# Designing an antibody against an HMA domain

The binder covers a run of strands, the loops beside them and an adjoining helical patch on the HMA domain-containing protein of Leadbetterella byssophila. This surface mixes nonpolar side chains with exposed charges.

Target sequence: MKEPHPQLPELMQRIIFRTDPPSLLKLETLSIELKNVGISNFDVDFETCEISVVCPHVKSIQQVECALRKAGFKCPRLK

Starting antibody Fv: VH: QVQLKESGPGLVAPSQSLSITCTVSGFSLTFVNMNWVRQPPGKGLEWLGMIDLLGDTSYNSALKSRLSISKDNSKSQVFLKMNSLHTDDTARYYCARTRHFEMAYWGQGTTLTVSS VL: DIQMTQSPASLSASVGETVTITCRASGNIYRQLAWYQQKQGKSPQLLVYYASILADGVPSRFSGSGSGTQYSLKINSLQPEDFGSYYCQHVLRLPYTFGGGTKLEIK

A model of the two together, with the target as the first chain:
Amino acid sequence: MKEPHPQLPELMQRIIFRTDPPSLLKLETLSIELKNVGISNFDVDFETCEISVVCPHVKSIQQVECALRKAGFKCPRLK
Amino acid sequence: QVQLKESGPGLVAPSQSLSITCTVSGFSLTFVNMNWVRQPPGKGLEWLGMIDLLGDTSYNSALKSRLSISKDNSKSQVFLKMNSLHTDDTARYYCARTRHFEMAYWGQGTTLTVSS
Amino acid sequence: DIQMTQSPASLSASVGETVTITCRASGNIYRQLAWYQQKQGKSPQLLVYYASILADGVPSRFSGSGSGTQYSLKINSLQPEDFGSYYCQHVLRLPYTFGGGTKLEIK
């Protein structure tokens, strides 16, 4: 049985989601949901409706999409 | 068009406090993260801190005890305060807007001289 | 905190030459690295983001590369407007530290 693998380059991947238009309420909720999965910051481009996150693990991509949906984003799409 | 402009006192005596204002236009401050960066004469860039879109701040570890960043979204202004100035704080001070974590838009900078 | 070591500190080159500037991080930064160009007397400008993607309007003679802890900026066929200072910066997690800079001077 292999030991758990430490951090790999692909595990700290920048992910950009294209979303429906953000609002402060959605972003406040998103901040809370991201913190619940160990992600402390994100960046927003309001003009292009893009949200950027650095994912520490591969499963984090699915967790971020879930956080976006819980925050009220209806159609987050990986870019 | 995106614009950032820093303004400050120019000259301050040692042990006093610095207050610099970054005024932005062409975008809403509400939805962006904003950074402060300084550059001593003839030297490199030093990141000072950031205020995120939600108002949370992070600072350069070596300067944290002397720094304070705040903003007023309704006035489109970001503020940098630094206490207990010494001559080593002489530098050009920039504000910069983040896009996808990088500093894509910079102000022209304002020079602070700390001298007796 | 992640420290960035940039080399060389200064470099003299002629128009038409090719130069390479390097940046080493004290830990893996997973390509979360930017390059900035600062012409004398001007503000820095974003040149490269995510280690290798050129910012809008940046000529194709610039290229960024690297992974892990080692990153490079290459400038092919130097032009007169390329002389100035270059800085790397990691943006993996706060604080976002800069490298010490490279001053590129005309020979």

All structures and binding outcomes here are computed estimates, and none has been measured. Binder residues carry HC (heavy chain) or LC (light chain), while unprefixed residues are the target's. Numbering is sequential along each chain. Each variant is built on, and compared with, the best design so far, called the baseline.

## The helical patch and neighbouring strands

Variant 1 is HC F31S + HC E102A + LC V91M. HC F31 rests against S23, L27 and F46, HC E102 forms a salt bridge with R14, and LC V91 grazes R14. What is the consequence for target engagement?

Prediction: Probably far weaker engagement. No reliable bound arrangement emerges. Losing both an aromatic ring and a charge pair may explain this, though the changes cannot be separated.

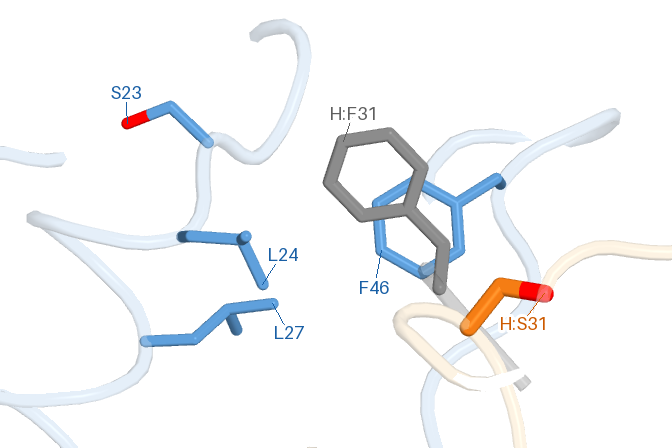
HC F31S is shown with the old side chain gray, the new one orange, and target S23, L24, L27 and F46 blue. Dashes in these pictures mark polar contacts in a single prediction; the text goes by what most predictions agree on, which may be fewer bonds.

Variant 2 is HC L54D + HC H100T + LC L92M. HC L54 touches E28 and LC L92 touches M12, while HC H100 hydrogen-bonds to S52 and, through its backbone, to R14 and D43. True or false: this variant should bind less tightly than the baseline.

Prediction: True, by a wide margin. The complex cannot be modelled with confidence. Plausibly, aspartate repels E28 and threonine cannot match histidine's reach.

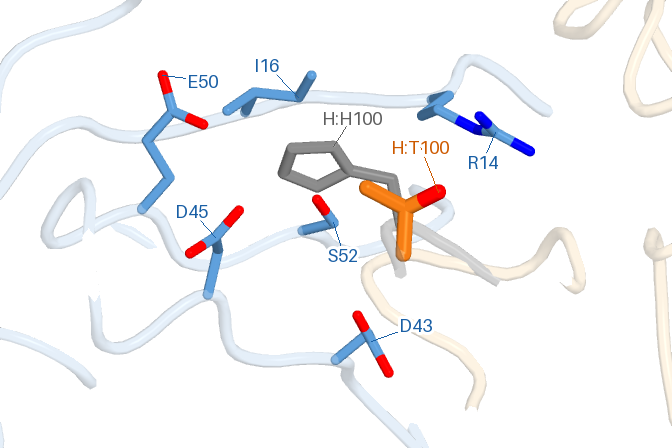
HC H100T is laid onto the earlier design's pose, near R14, D43 and S52.

Variant 3 is HC F31I + LC N28L. HC F31 lies against S23, L27 and F46, whereas LC N28 has no lasting target contact. How does the pair change affinity?

Prediction: It probably lowers it sharply. Isoleucine keeps only F46, and LC L28 stays out of contact. A branched side chain seems unable to span the patch as the ring does.

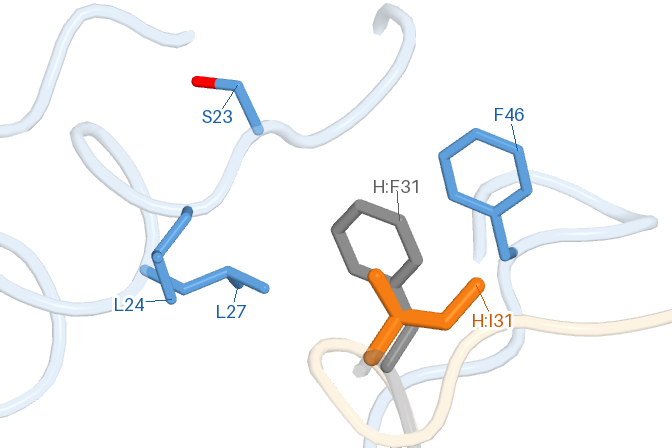
HC F31I appears beside S23, L24, L27 and F46.

Variant 4, HC F31M + LC Y30Q, replaces that same ring and a tyrosine resting on M12. Does it improve binding, or is it a liability?

Prediction: It is expected to be a serious liability. Methionine reaches S23, L24 and F46 but not L27, and glutamine keeps M12 while bonding to its backbone. Although hydrogen bonds appear elsewhere, HC L53 leaves L27 and V44, suggesting poorer nonpolar packing.

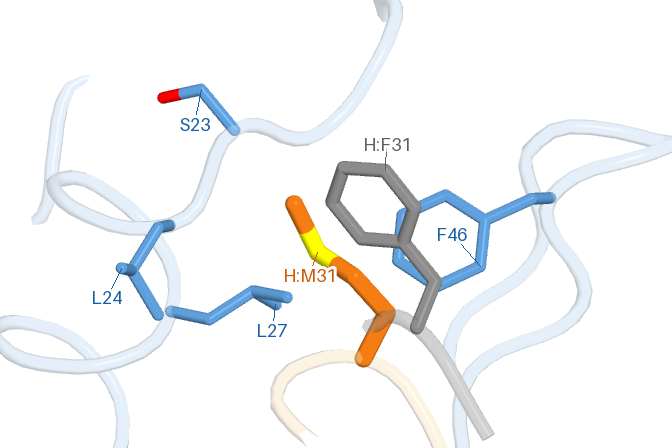
HC F31M appears beside S23, L24, L27 and F46.

## The strands around R14 and D43, and their flanks

Variant 5 is HC F101L + LC Y50F. HC F101 lies across R14, F42, D43, S52, V53 and V54, and LC Y50 leans on R14. With only these differences, would binding remain the same?

Prediction: No, it would likely fall steeply. LC F50 still meets R14, but leucine retains only R14 and F42, and HC F31 and HC H100 also lose contacts. Leucine probably underfills this broad site.

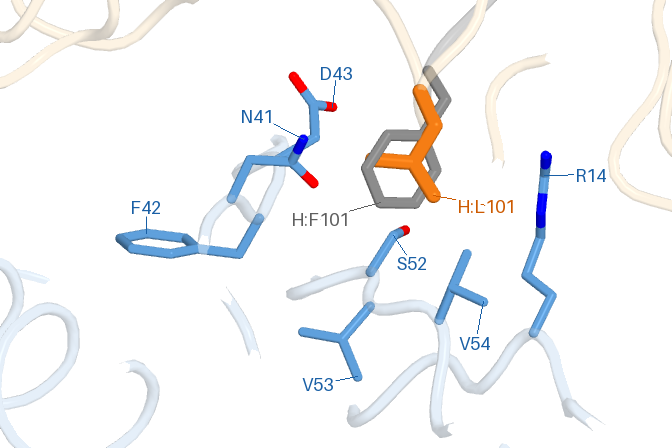
HC F101L is shown among R14, F42, D43, S52, V53 and V54.

Variant 6, HC E102D, shortens the acid paired with R14. Does it raise, lower or preserve binding?

Prediction: It raises computed binding and becomes the baseline. The R14 salt bridge persists, while HC N33 gains a hydrogen bond to the F42 backbone, HC T98 one to D43, and HC R99 a salt bridge to E50. The shorter acid may let the HC CDR3 loop settle better against the strands.

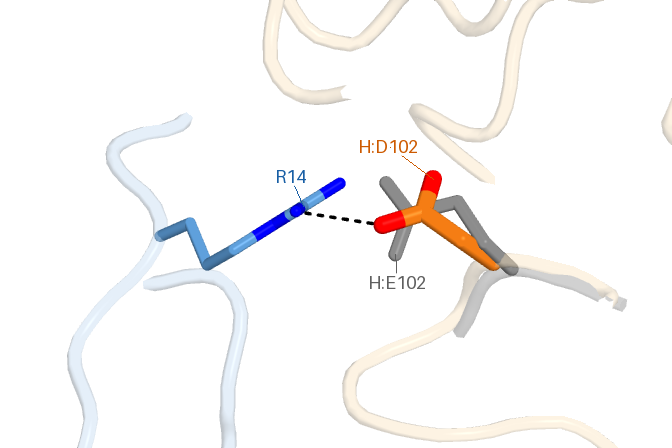
HC E102D is shown with R14.

Variant 7 is HC F31A + LC L92Q. The HC ring covers S23, L27 and F46, and the LC leucine touches M12. What happens to target engagement?

Prediction: It probably weakens greatly, with no dependable placement of the binder. Stripping nonpolar surface from two separate contacts is a likely cause.

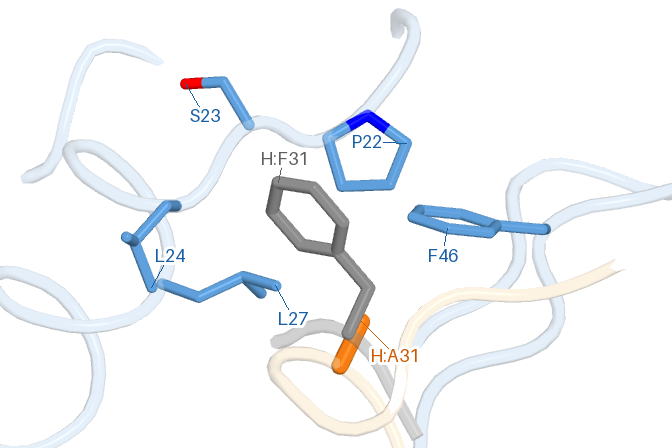
HC F31A appears near S23, L24, L27 and F46.

Variant 8 is HC T98I + HC D102E + LC L94V. HC T98 hydrogen-bonds to D43, HC D102 pairs with R14, and LC L94 brushes N41. True or false: this variant should bind less tightly than the baseline.

Prediction: True, far less tightly. Its modelled position is too uncertain to assign contacts. Isoleucine lacks threonine's hydroxyl and glutamate undoes variant 6, so both may contribute.

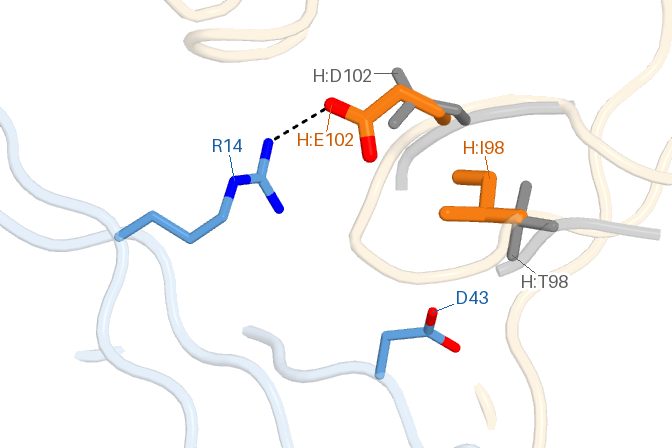
HC D102E + HC T98I is shown with R14 and D43.

Variant 9 is HC H100N + HC F101Y + LC Y50T. HC H100 contacts I16 and hydrogen-bonds to E50 and S52, HC F101 spans the strands, and LC Y50 rests on R14. How does affinity change?

Prediction: It probably drops. Asparagine keeps I16 and S52 but loses E50, as does HC R99, and threonine only skims R14. Tyrosine adds hydrogen bonds to N41, S52 and V54, apparently without offsetting those losses.

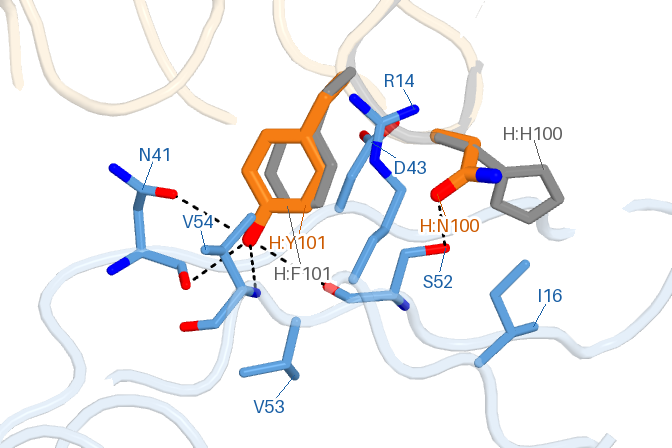
HC F101Y + HC H100N appears among I16, N41, S52 and V54.

Variant 10 is HC L54G + HC D102S. The leucine sits against E28 and the aspartate pairs with R14. Is this an improvement or a liability?

Prediction: It is a major computed liability. Neither new residue holds a target contact, and although HC D52 gains a salt bridge to K35, hydrogen bonds to F42 and D43 disappear. The missing charge and a more flexible loop could both matter.

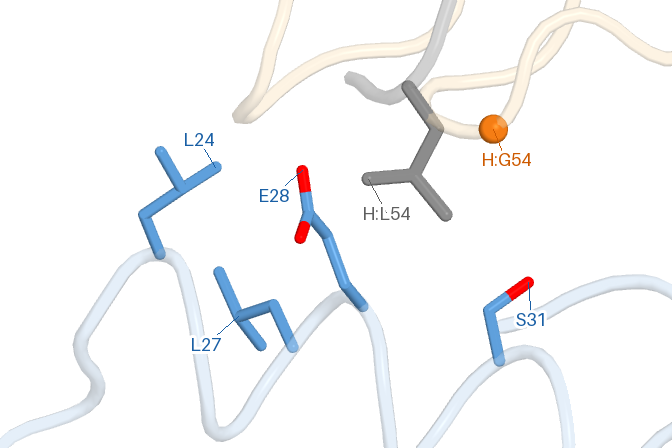
HC L54G appears near L24, L27, E28 and S31.

## The rim and centre of the interface

Variant 11 is HC D56K + HC R99K + LC Q32N. HC D56 grazes K35, HC R99 bridges to D45 and E50 near the like-charged K79, and LC Q32 bonds to R14 and the M12 backbone. Would binding remain the same?

Prediction: No, it would likely increase, and this becomes the baseline. HC K56 brushes S40, HC K99 brushes D43 and D45, LC N32 keeps only the M12 bond, and HC F101 gains N41. Less repulsion from K79 might help, but the contacts do not readily explain the gain.

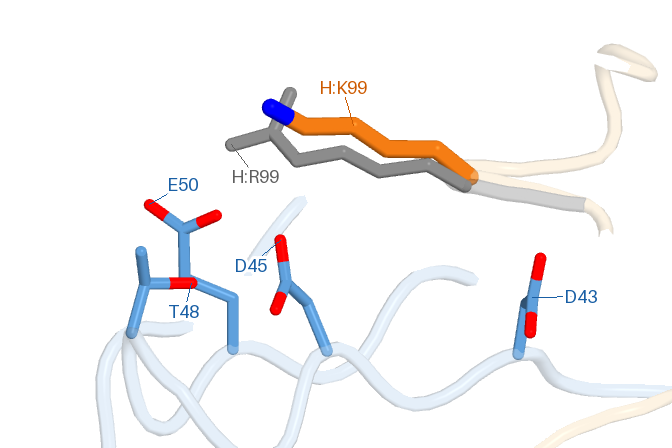
HC R99K is shown with D43, D45, T48 and E50.

Variant 12 is HC F31I alone, replacing the ring on S23, L27 and F46. Does it raise, lower or preserve binding?

Prediction: It lowers modelled binding. Isoleucine again reaches only F46. With the change isolated, the case that the ring's breadth matters is stronger.

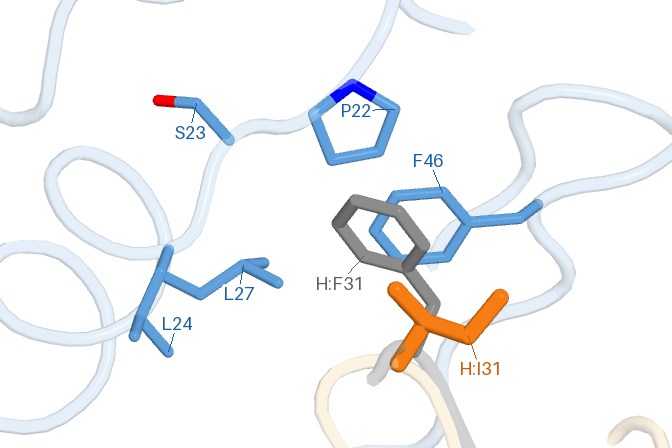
HC F31I is drawn with P22, S23, L24, L27 and F46.

Variant 13, LC Y30I, replaces the tyrosine lying on M12. What follows for target engagement?

Prediction: Probably weaker engagement. Isoleucine still touches M12, but LC N32 trades its M12 backbone bond for one to R14. A flat ring may seat this edge better.

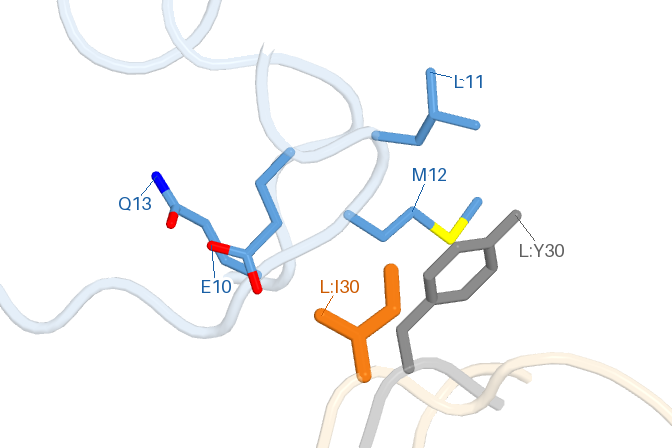
LC Y30I appears beside E10, L11, M12 and Q13.

Variant 14 is HC D102E + LC N32Q, lengthening the partners of R14 and the M12 backbone, respectively. True or false: it should bind less tightly than the baseline.

Prediction: True, much less tightly. Glutamate keeps the salt bridge, glutamine switches to R14, and HC F101 loses its backbone bond to D43. Read alongside variant 6, this suggests that the longer acid displaces the loop.

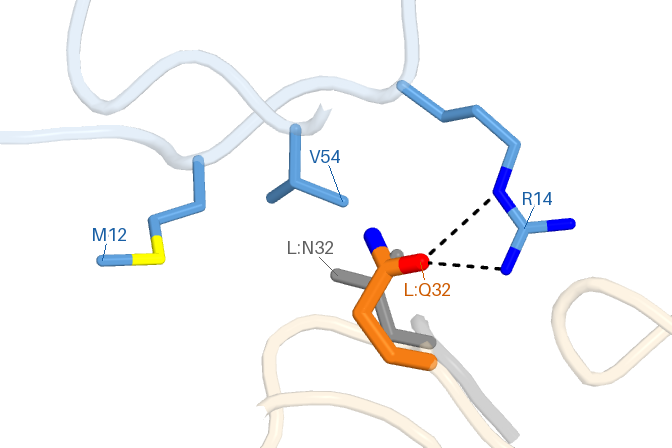
LC N32Q is shown with M12, R14 and V54.

Variant 15 is HC K99R + LC R31N + LC N32Q. HC K99 lightly touches D43 and D45, LC R31 has no persistent contact, and LC N32 bonds to the M12 backbone. How does affinity change?

Prediction: It probably stays about the same, so the baseline stands. Arginine regains its bridges to D45 and E50, and glutamine bonds to both M12 and R14. Repulsion from K79 and the cost of shedding water may cancel these additions.

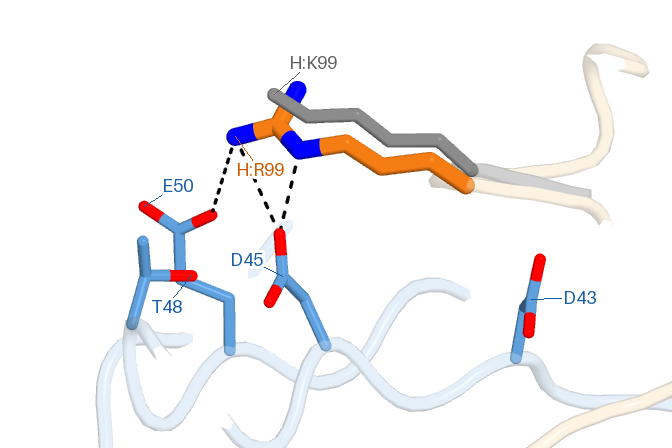
HC K99R is shown with D43, D45, T48 and E50.

Variant 16 is HC T98R + HC H100I + LC V91E. HC T98 bonds to D43, HC H100 bonds to R14, D43, E50 and S52, and LC V91 skims R14. Does this improve binding, or is it a liability?

Prediction: It is likely a severe liability. Arginine pairs with D43 but sits near the positive R14, to which LC E91 makes a backbone bond. Isoleucine touches the strands without histidine's hydrogen bonds, and HC R97 loses its bridge to E47. A disrupted polar network seems the likeliest cause.

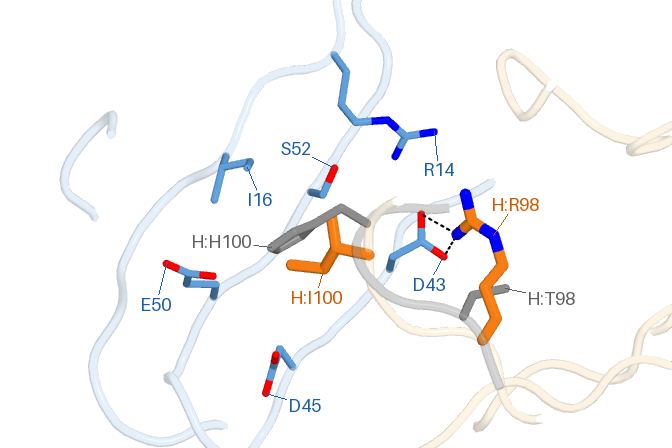
HC H100I + HC T98R appears among R14, D43, D45, E50 and S52.

Variant 17 is HC T30A + LC Y50S. The threonine rests on L24 and the tyrosine on R14. With only these differences, would binding remain the same?

Prediction: No, it would likely increase, and both changes are kept. Alanine retains L24, serine hydrogen-bonds to R14, HC F31 gains L24, and LC Y30 bonds to E10. Smaller side chains may let nearby rings settle closer, though neither change is tested alone.

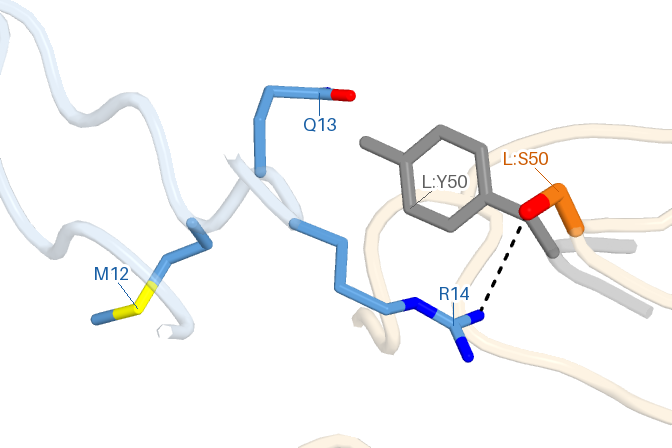
LC Y50S appears beside M12, Q13 and R14.

## The whole interface

Variant 17 is the best design overall and is predicted to bind far better than the start. It carries HC T30A + HC D56K + HC R99K + HC E102D + LC Q32N + LC Y50S.

Final sequence: VH: QVQLKESGPGLVAPSQSLSITCTVSGFSLAFVNMNWVRQPPGKGLEWLGMIDLLGKTSYNSALKSRLSISKDNSKSQVFLKMNSLHTDDTARYYCARTKHFDMAYWGQGTTLTVSS VL: DIQMTQSPASLSASVGETVTITCRASGNIYRNLAWYQQKQGKSPQLLVYSASILADGVPSRFSGSGSGTQYSLKINSLQPEDFGSYYCQHVLRLPYTFGGGTKLEIK

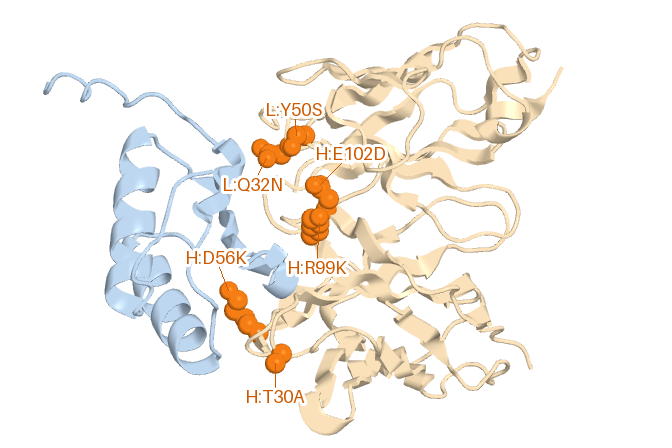
The final complex shows the target in pale blue, the binder in pale orange, and side chains that differ from the start as orange spheres.

The predictions favor a broad ring at HC 31 over L27 and F46, tyrosine at LC 30 against M12, and a short acid at HC 102 facing R14. Single changes support each of these preferences. Combined changes also point to histidine at HC 100 for bonding to E50 and S52, phenylalanine at HC 101 across the strands, and threonine at HC 98 beside D43. Small residues at HC 30 and LC 50 do well together, and HC 99 appears to accept lysine or arginine.

The predictions argue against shrinking the rings at HC 31 and HC 101, lengthening or neutralizing the acid at HC 102, and putting nonpolar side chains at HC 98 or HC 100. Extra hydrogen bonds and salt bridges do not reliably improve computed binding on this surface, where side-chain fit seems to matter more.